# An antibody Fv against dynein light chain roadblock

The target, dynein light chain roadblock from Stentor coeruleus: MSQVDELIERIKSHYSEVKGIIICNYSGVSVKSTMTAQETTKYSRLISALTERARSMIREFDCTNDLIFLRVRTKKNEVMIAPDNDYLLIVVQHLNS

The starting antibody Fv: VH: DVQLQESGPGLVKPSQSLSLTCSVTGYSITSGYMWNWIRQFPGNKLEWMGYISSDGSTKYNPSLKNRVSITRDTSKNQFFLKLNSVTAEDTARYYCTRPGMGSDYWGQGTLVTVSA VL: DIVMTQSQKFMSTSVGDRVSITCKASQNVLFLLAWYQQKPGQSPKLLIYSASDRDTGVPDRFTGSGSGTDFTLTINNMKSEDLADYFCQQDYSLPTTFGAGTKLELK

This is the structural model for those sequences.
Amino acid sequence: MSQVDELIERIKSHYSEVKGIIICNYSGVSVKSTMTAQETTKYSRLISALTERARSMIREFDCTNDLIFLRVRTKKNEVMIAPDNDYLLIVVQHLNS
Amino acid sequence: DVQLQESGPGLVKPSQSLSLTCSVTGYSITSGYMWNWIRQFPGNKLEWMGYISSDGSTKYNPSLKNRVSITRDTSKNQFFLKLNSVTAEDTARYYCTRPGMGSDYWGQGTLVTVSA
Amino acid sequence: DIVMTQSQKFMSTSVGDRVSITCKASQNVLFLLAWYQQKPGQSPKLLIYSASDRDTGVPDRFTGSGSGTDFTLTINNMKSEDLADYFCQQDYSLPTTFGAGTKLELK
Repeated sequence: MSQVDELIERIKSHYSEVKGIIICNYSGVSVKSTMTAQETTKYSRLISALTERARSMIREFDCTNDLIFLRVRTKKNEVMIAPDNDYLLIVVQHLNS
Repeated sequence: DVQLQESGPGLVKPSQSLSLTCSVTGYSITSGYMWNWIRQFPGNKLEWMGYISSDGSTKYNPSLKNRVSITRDTSKNQFFLKLNSVTAEDTARYYCTRPGMGSDYWGQGTLVTVSA
Repeated sequence: DIVMTQSQKFMSTSVGDRVSITCKASQNVLFLLAWYQQKPGQSPKLLIYSASDRDTGVPDRFTGSGSGTDFTLTINNMKSEDLADYFCQQDYSLPTTFGAGTKLELK
């Protein structure tokens, strides 16, 4: 827990364009978040579902493989998603230029 | 414009303490970020020594075995490195840094030689 | 501590070449990997963060790739000003650690 809190603080500090950081389980239940309750619930639910779908696709291509990172870039922001043991690290970053 | 500048003695005797100052201009060390000390040994190896965050909390590299402390003087916008019980193995170029995407700053570094 | 290994200490290259520098972490560091460039007499300069995001002002010819344990910095259309030492750094776990560096040299 203190290691997770310290990591969140480093990401917030180092990533000046970070909109939010969420740690949730694979079922979309948040454990830690820097975002509002409404944003946290929406991101956690949608991202965990997306990640599970992506993991299933990778395992269907090669059952000895696994998803280790997912990066989604949009017009306004970028979402970085990394599984870490039992949890997902989700970082939402605003793109300025 | 943010600038970091290291200062302090360039020569320290074994068993004494190394003390360095990082002077920061263009941004308050209490307003955000983590304020780091990183050293570079002969042969280019880089080692993170620790940081002091904007709220004053510290984290140190366990490899330094409690020899290191990082403090600050917010009225002067400075933070400090103290490394106790130095040996020749502590000879390195010492940098203060403020990590950040699009906003990463390093001082020019100061060479500290530990010699009798 | 997480050990960052850059197996290539020296790389000979020519202007215009495509160069790939590798970095391997001893443990999963997710995407929390940075690349630094250091020229003689200068401080390290951040090039890439989050494995593949270029820092402000970094030319498009620098690209980062990889995640987990295996990472690559690629320089397309190598220029003489790109001759430098390159270091990877993980920032997933404290202590944050650096690779030993890769020096690019002219053939």

The site spans a target helix carrying Glu6, Glu9, Arg10, Ser13 and His14, the adjoining Tyr15, and a strand-and-loop surface including Phe69, Arg71, Met80, Ala82, Asp84 and Leu89. Antibody residues are marked heavy or light and numbered sequentially along each chain.

All structures here are modeled, and every verdict on binding is a prediction drawn from them, not a measurement. Each trial makes one replacement in the baseline, the best design so far.

## The CDR3 loops

What does light D91E do in CDR-L3? It ranks far worse. Light Asp91 forms a salt bridge with the target's Arg10 and hydrogen-bonds to His14, whereas the glutamate variant cannot be placed confidently. Charge is preserved, so the extra methylene may disrupt a closely spaced polar network.

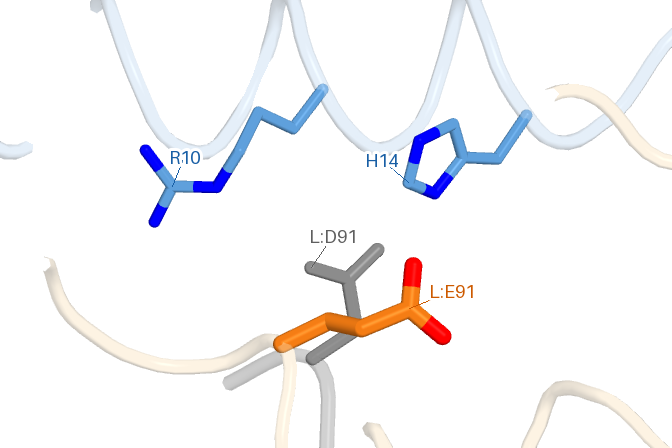
Light D91E beside target Arg10 and His14, with the old side chain gray, the new one orange and target residues blue. Here and below, any dashes link polar atoms that lie close in one sampled model; the discussion ignores those that don't recur across predictions.

How does light Y92H fare next door? Predicted affinity is much lower. Light Tyr92 lies against the target's Leu7 and Asp84 and hydrogen-bonds to Asp84. Histidine keeps only the backbone hydrogen bond to Arg10, suggesting that the larger ring and its hydroxyl are needed to span this gap.

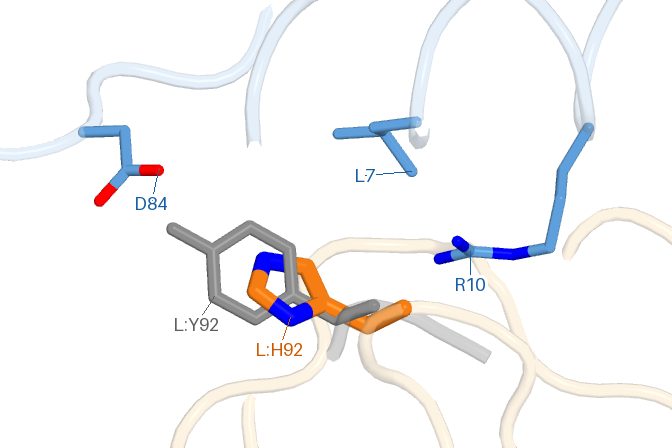
Light Y92H with target Leu7, Arg10 and Asp84.

What follows from heavy P99M in CDR-H3? The replacement is computed to be strongly unfavorable. Heavy Pro99 rests against the target's His14, while methionine yields no reliable model of the complex. Proline restricts the backbone, so losing it may unsettle the loop.

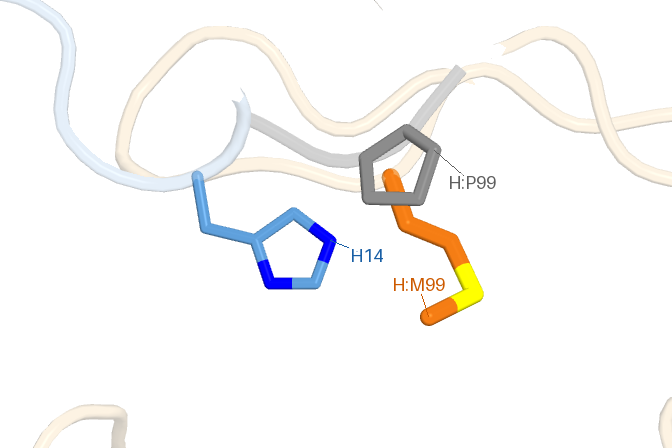
Heavy P99M beside target His14.

## The strand surface and the helix

How does light S52R in CDR-L2 compare? It underperforms in silico. Light Ser52 hydrogen-bonds to the target's Arg71. Arginine touches that residue but loses the bond and brings positive charges together, a likely source of repulsion.

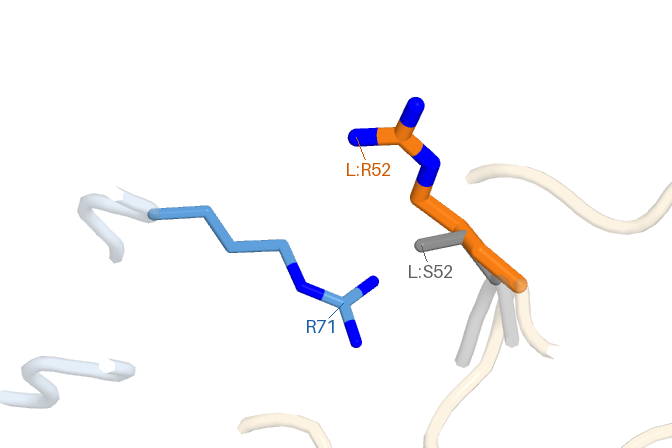
Light S52R beside target Arg71.

What is the effect of heavy M34L in CDR-H1? It ranks better and joins the baseline. Both side chains sit against the target's Glu9, Arg10 and Ser13. A backbone hydrogen bond to Ser13 disappears, while heavy Lys59 gains a salt bridge with Glu6. The less flexible leucine may seat the heavy chain better on the helix, though its own contacts do not explain the gain.

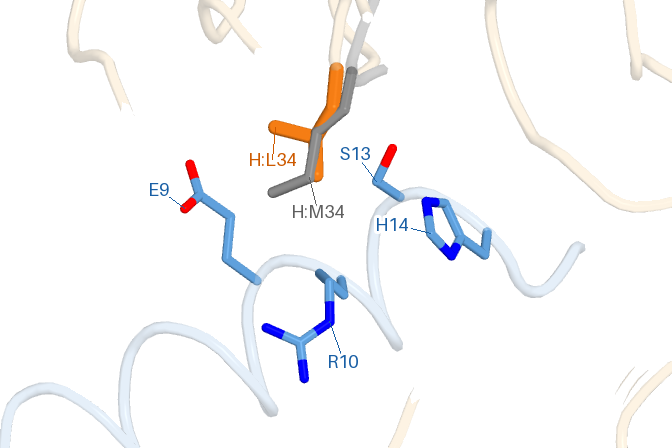
Heavy M34L with target Glu9, Arg10, Ser13 and His14.

Where does light F31W in CDR-L1 leave the design? Predicted affinity is lower. Light Phe31 nestles among the target's Tyr15, Phe69, Met80, Ala82, Leu89 and Val91. Tryptophan retains only Phe69, Met80 and Val91, and heavy Lys59 loses its hold on Glu6. The bulkier ring probably fits this hydrophobic patch less well.

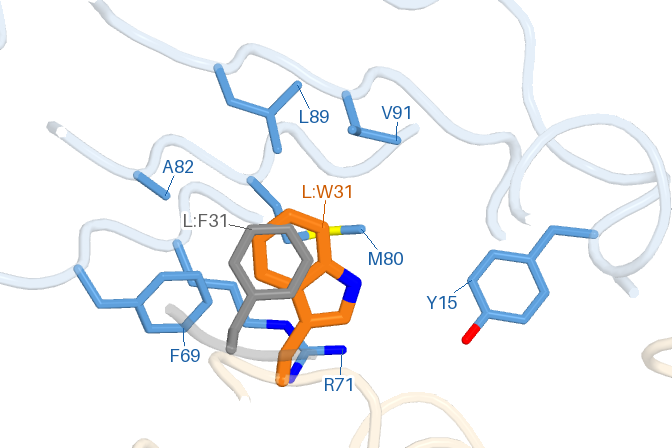
Light F31W amid target Tyr15, Phe69, Met80, Ala82, Leu89 and Val91.

What happens with light L94K in CDR-L3? It underperforms badly in silico. Light Leu94 leans on the target's Arg10, and with lysine the docking becomes uncertain. A positive charge beside that arginine is a plausible cause, but no dependable structure confirms it.

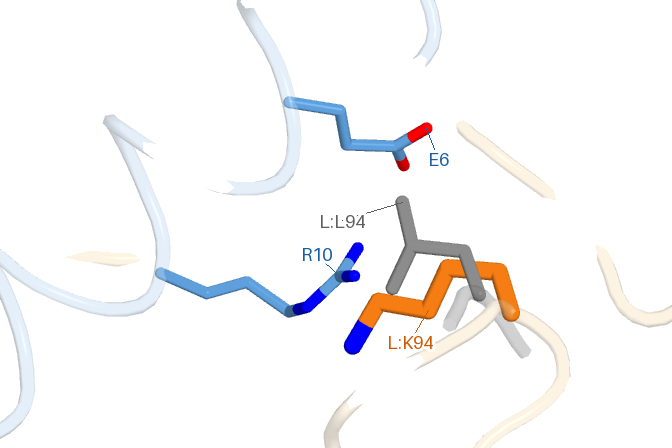
Light L94K near target Glu6 and Arg10.

## Around His14 and Asp84

How does heavy M101Y in CDR-H3 perform? It is computed to be favorable and is carried forward alongside heavy M34L. In the baseline, heavy Met101 contributes only a hydrogen bond between its backbone and that of the target's His14. Tyrosine preserves this and adds packing against His14 and Tyr15, so its broad ring seems well suited to these aromatic neighbors.

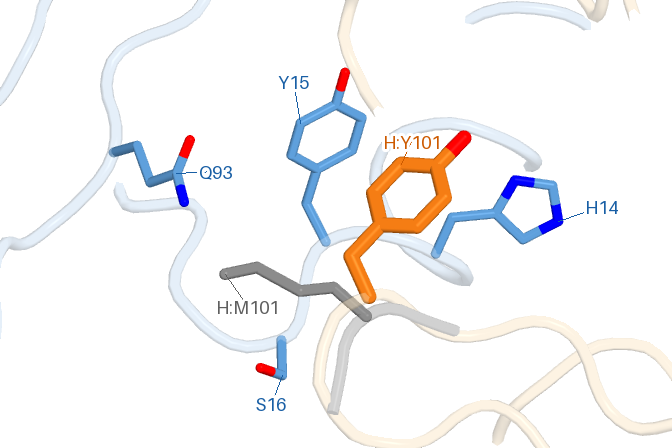
Heavy M101Y with target His14, Tyr15 and Ser16.

What does light L30Y bring to CDR-L1? The design ranks worse. Light Leu30 contacts the target's Ala82, Asp84 and Leu89. Tyrosine gives up Leu89 and hydrogen-bonds to Asp84, but light Tyr92 loses its own bond to that aspartate. The heavy chain's polar links to Glu6 and Glu9 also vanish. The new bond apparently just displaces an existing one, at a cost elsewhere.

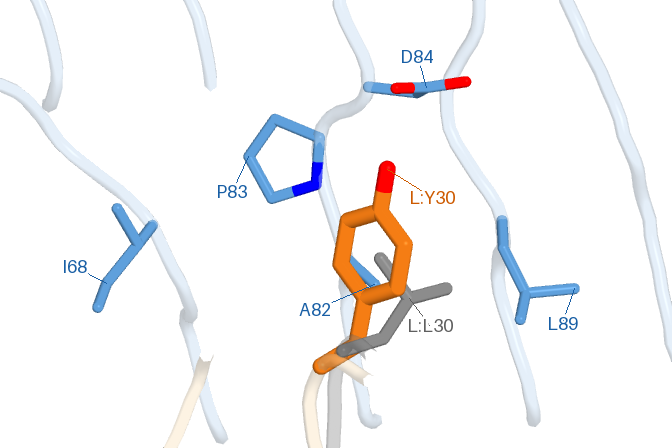
Light L30Y with target Ala82, Asp84 and Leu89.

How does heavy P99S turn out in CDR-H3? Predicted affinity falls sharply. Serine touches the target's His14 as proline does, but heavy Leu34 trades Glu9 and Arg10 for His14, and heavy Tyr51 loses its hydrogen bond to Glu9. As with methionine, removing the proline ring may disturb how the heavy chain sits.

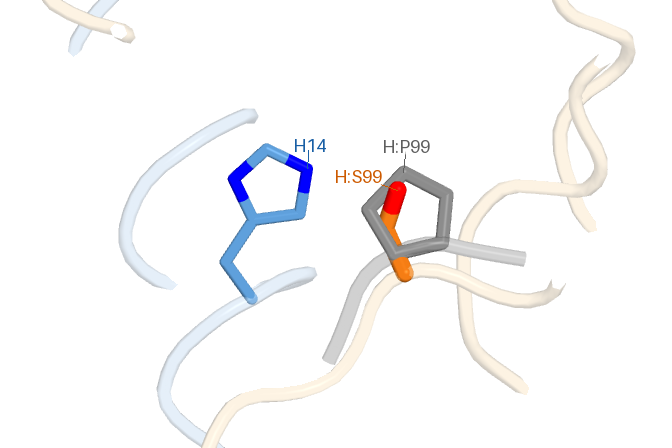
Heavy P99S beside target His14.

## CDR-H2 and the helix's acidic residues

What comes of heavy S57Y? It ranks about the same, so the baseline stands. Heavy Ser57 only grazes the target's Glu9, and tyrosine finds no lasting partner. Heavy Tyr51 switches its hydrogen bond from Glu9 to Glu6, light Leu94 reaches Glu6, and the heavy Lys59 salt bridge is lost. These shifts may roughly cancel.

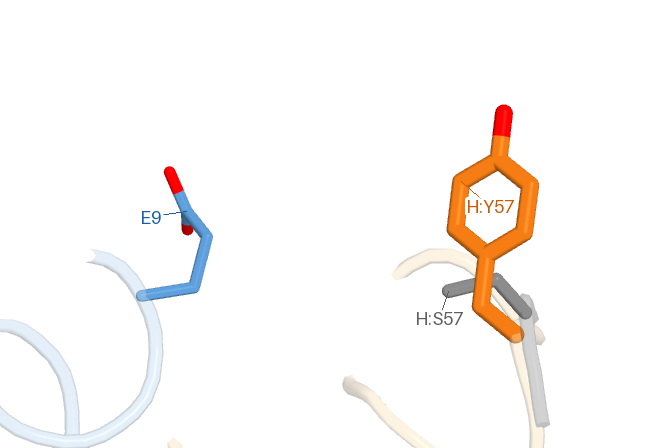
Heavy S57Y near target Glu9.

And heavy K59R? It outperforms the baseline in silico and is kept. Lysine and arginine both pack against the target's Glu6 and form a salt bridge with it. Elsewhere, heavy Leu34 gains a backbone hydrogen bond to Ser13 and light Leu32 and Leu94 add packing, while light Phe31 and Ser50 lose some. Arginine's broad guanidinium group may hold the carboxylate more steadily, though the contacts leave the cause open.

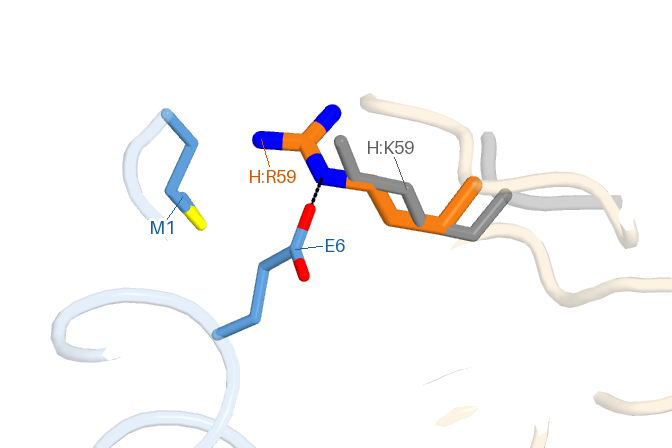
Heavy K59R with target Met1 and Glu6.

## Around Arg71, Tyr15 and His14

What does light D53L do in CDR-L2? The replacement is computed to be unfavorable. Light Asp53 forms a salt bridge with the target's Arg71, whereas leucine merely brushes Arg71 and Glu78. Contacts elsewhere shift both ways, but the lost charge pairing is the likeliest explanation.

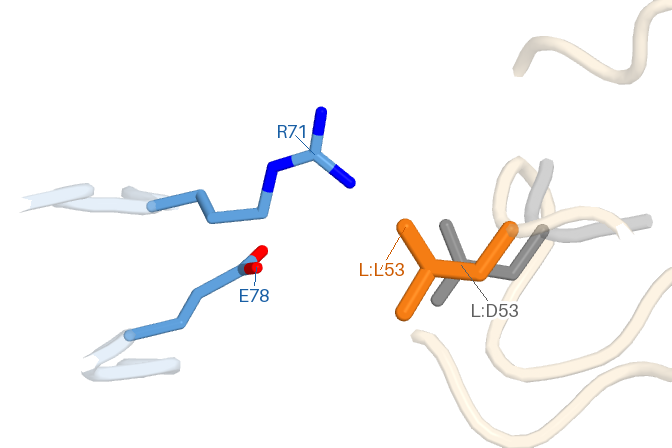
Light D53L with target Arg71 and Glu78.

How does the framework replacement light Y49V compare? It ranks worse. Valine still meets the target's Tyr15, as tyrosine does. However, heavy Tyr101 loses its packing on His14, light Tyr92 leaves Leu7, and heavy Tyr51 stops bonding to Glu9, despite added packing from light Phe31 and Ser50. The larger ring may help support the surrounding loops.

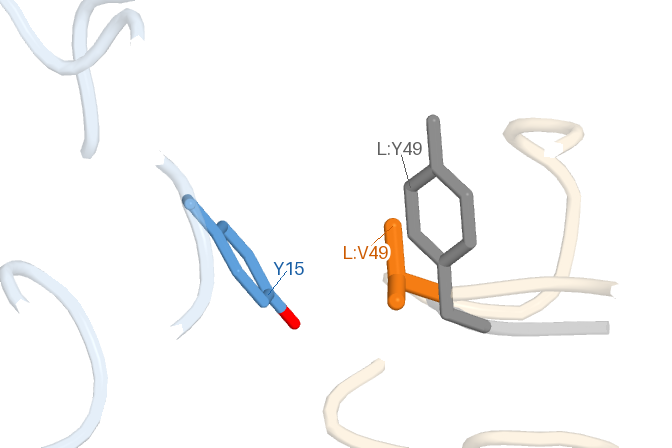
Light Y49V beside target Tyr15.

What about heavy P99I in CDR-H3? Predicted affinity is lower. Isoleucine maintains the contact with the target's His14, but heavy Leu34 loses its bond to Ser13 and light Leu32 leaves Tyr15. Methionine, serine and isoleucine all fall short here, suggesting that proline's shape and backbone constraint matter beyond simply touching His14.

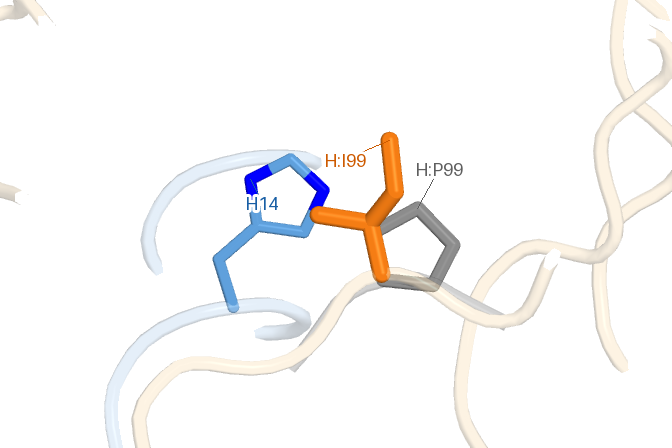
Heavy P99I beside target His14.

## What the target wants

The best design combines heavy M34L, M101Y and K59R with an unchanged light chain. It ranks far better than the start, and its interface is predicted with confidence.

Its sequence: VH: DVQLQESGPGLVKPSQSLSLTCSVTGYSITSGYLWNWIRQFPGNKLEWMGYISSDGSTRYNPSLKNRVSITRDTSKNQFFLKLNSVTAEDTARYYCTRPGYGSDYWGQGTLVTVSA VL: DIVMTQSQKFMSTSVGDRVSITCKASQNVLFLLAWYQQKPGQSPKLLIYSASDRDTGVPDRFTGSGSGTDFTLTINNMKSEDLADYFCQQDYSLPTTFGAGTKLELK

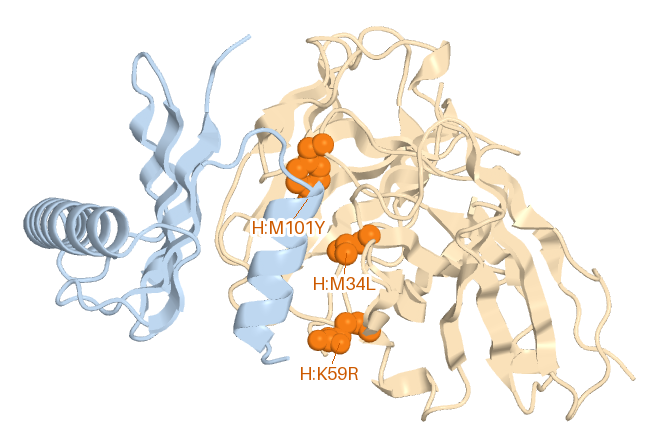
The final complex, with the target pale blue, the antibody pale orange and side chains that differ from the start as orange spheres.

Along the target's helix, the predictions favor arginine at heavy 59 opposite Glu6, leucine at heavy 34 against Glu9, Arg10 and Ser13, and tyrosine at heavy 101 over His14 and Tyr15. They also favor keeping proline at heavy 99, a short acidic side chain at light 91 for Arg10 and His14, and leucine at light 94.

Across the rest of the site, they favor tyrosine at light 92 spanning Leu7 and Asp84, and at light 49 beside Tyr15. Leucine at light 30 and phenylalanine at light 31 suit the hydrophobic patch around Ala82 and Leu89, while aspartate at light 53 complements Arg71.

The models argue against positive charges beside the target's Arg10 or Arg71, extra bulk at light 30 or 31, a longer acid at light 91, smaller side chains at light 49 or 92, and replacing heavy Pro99.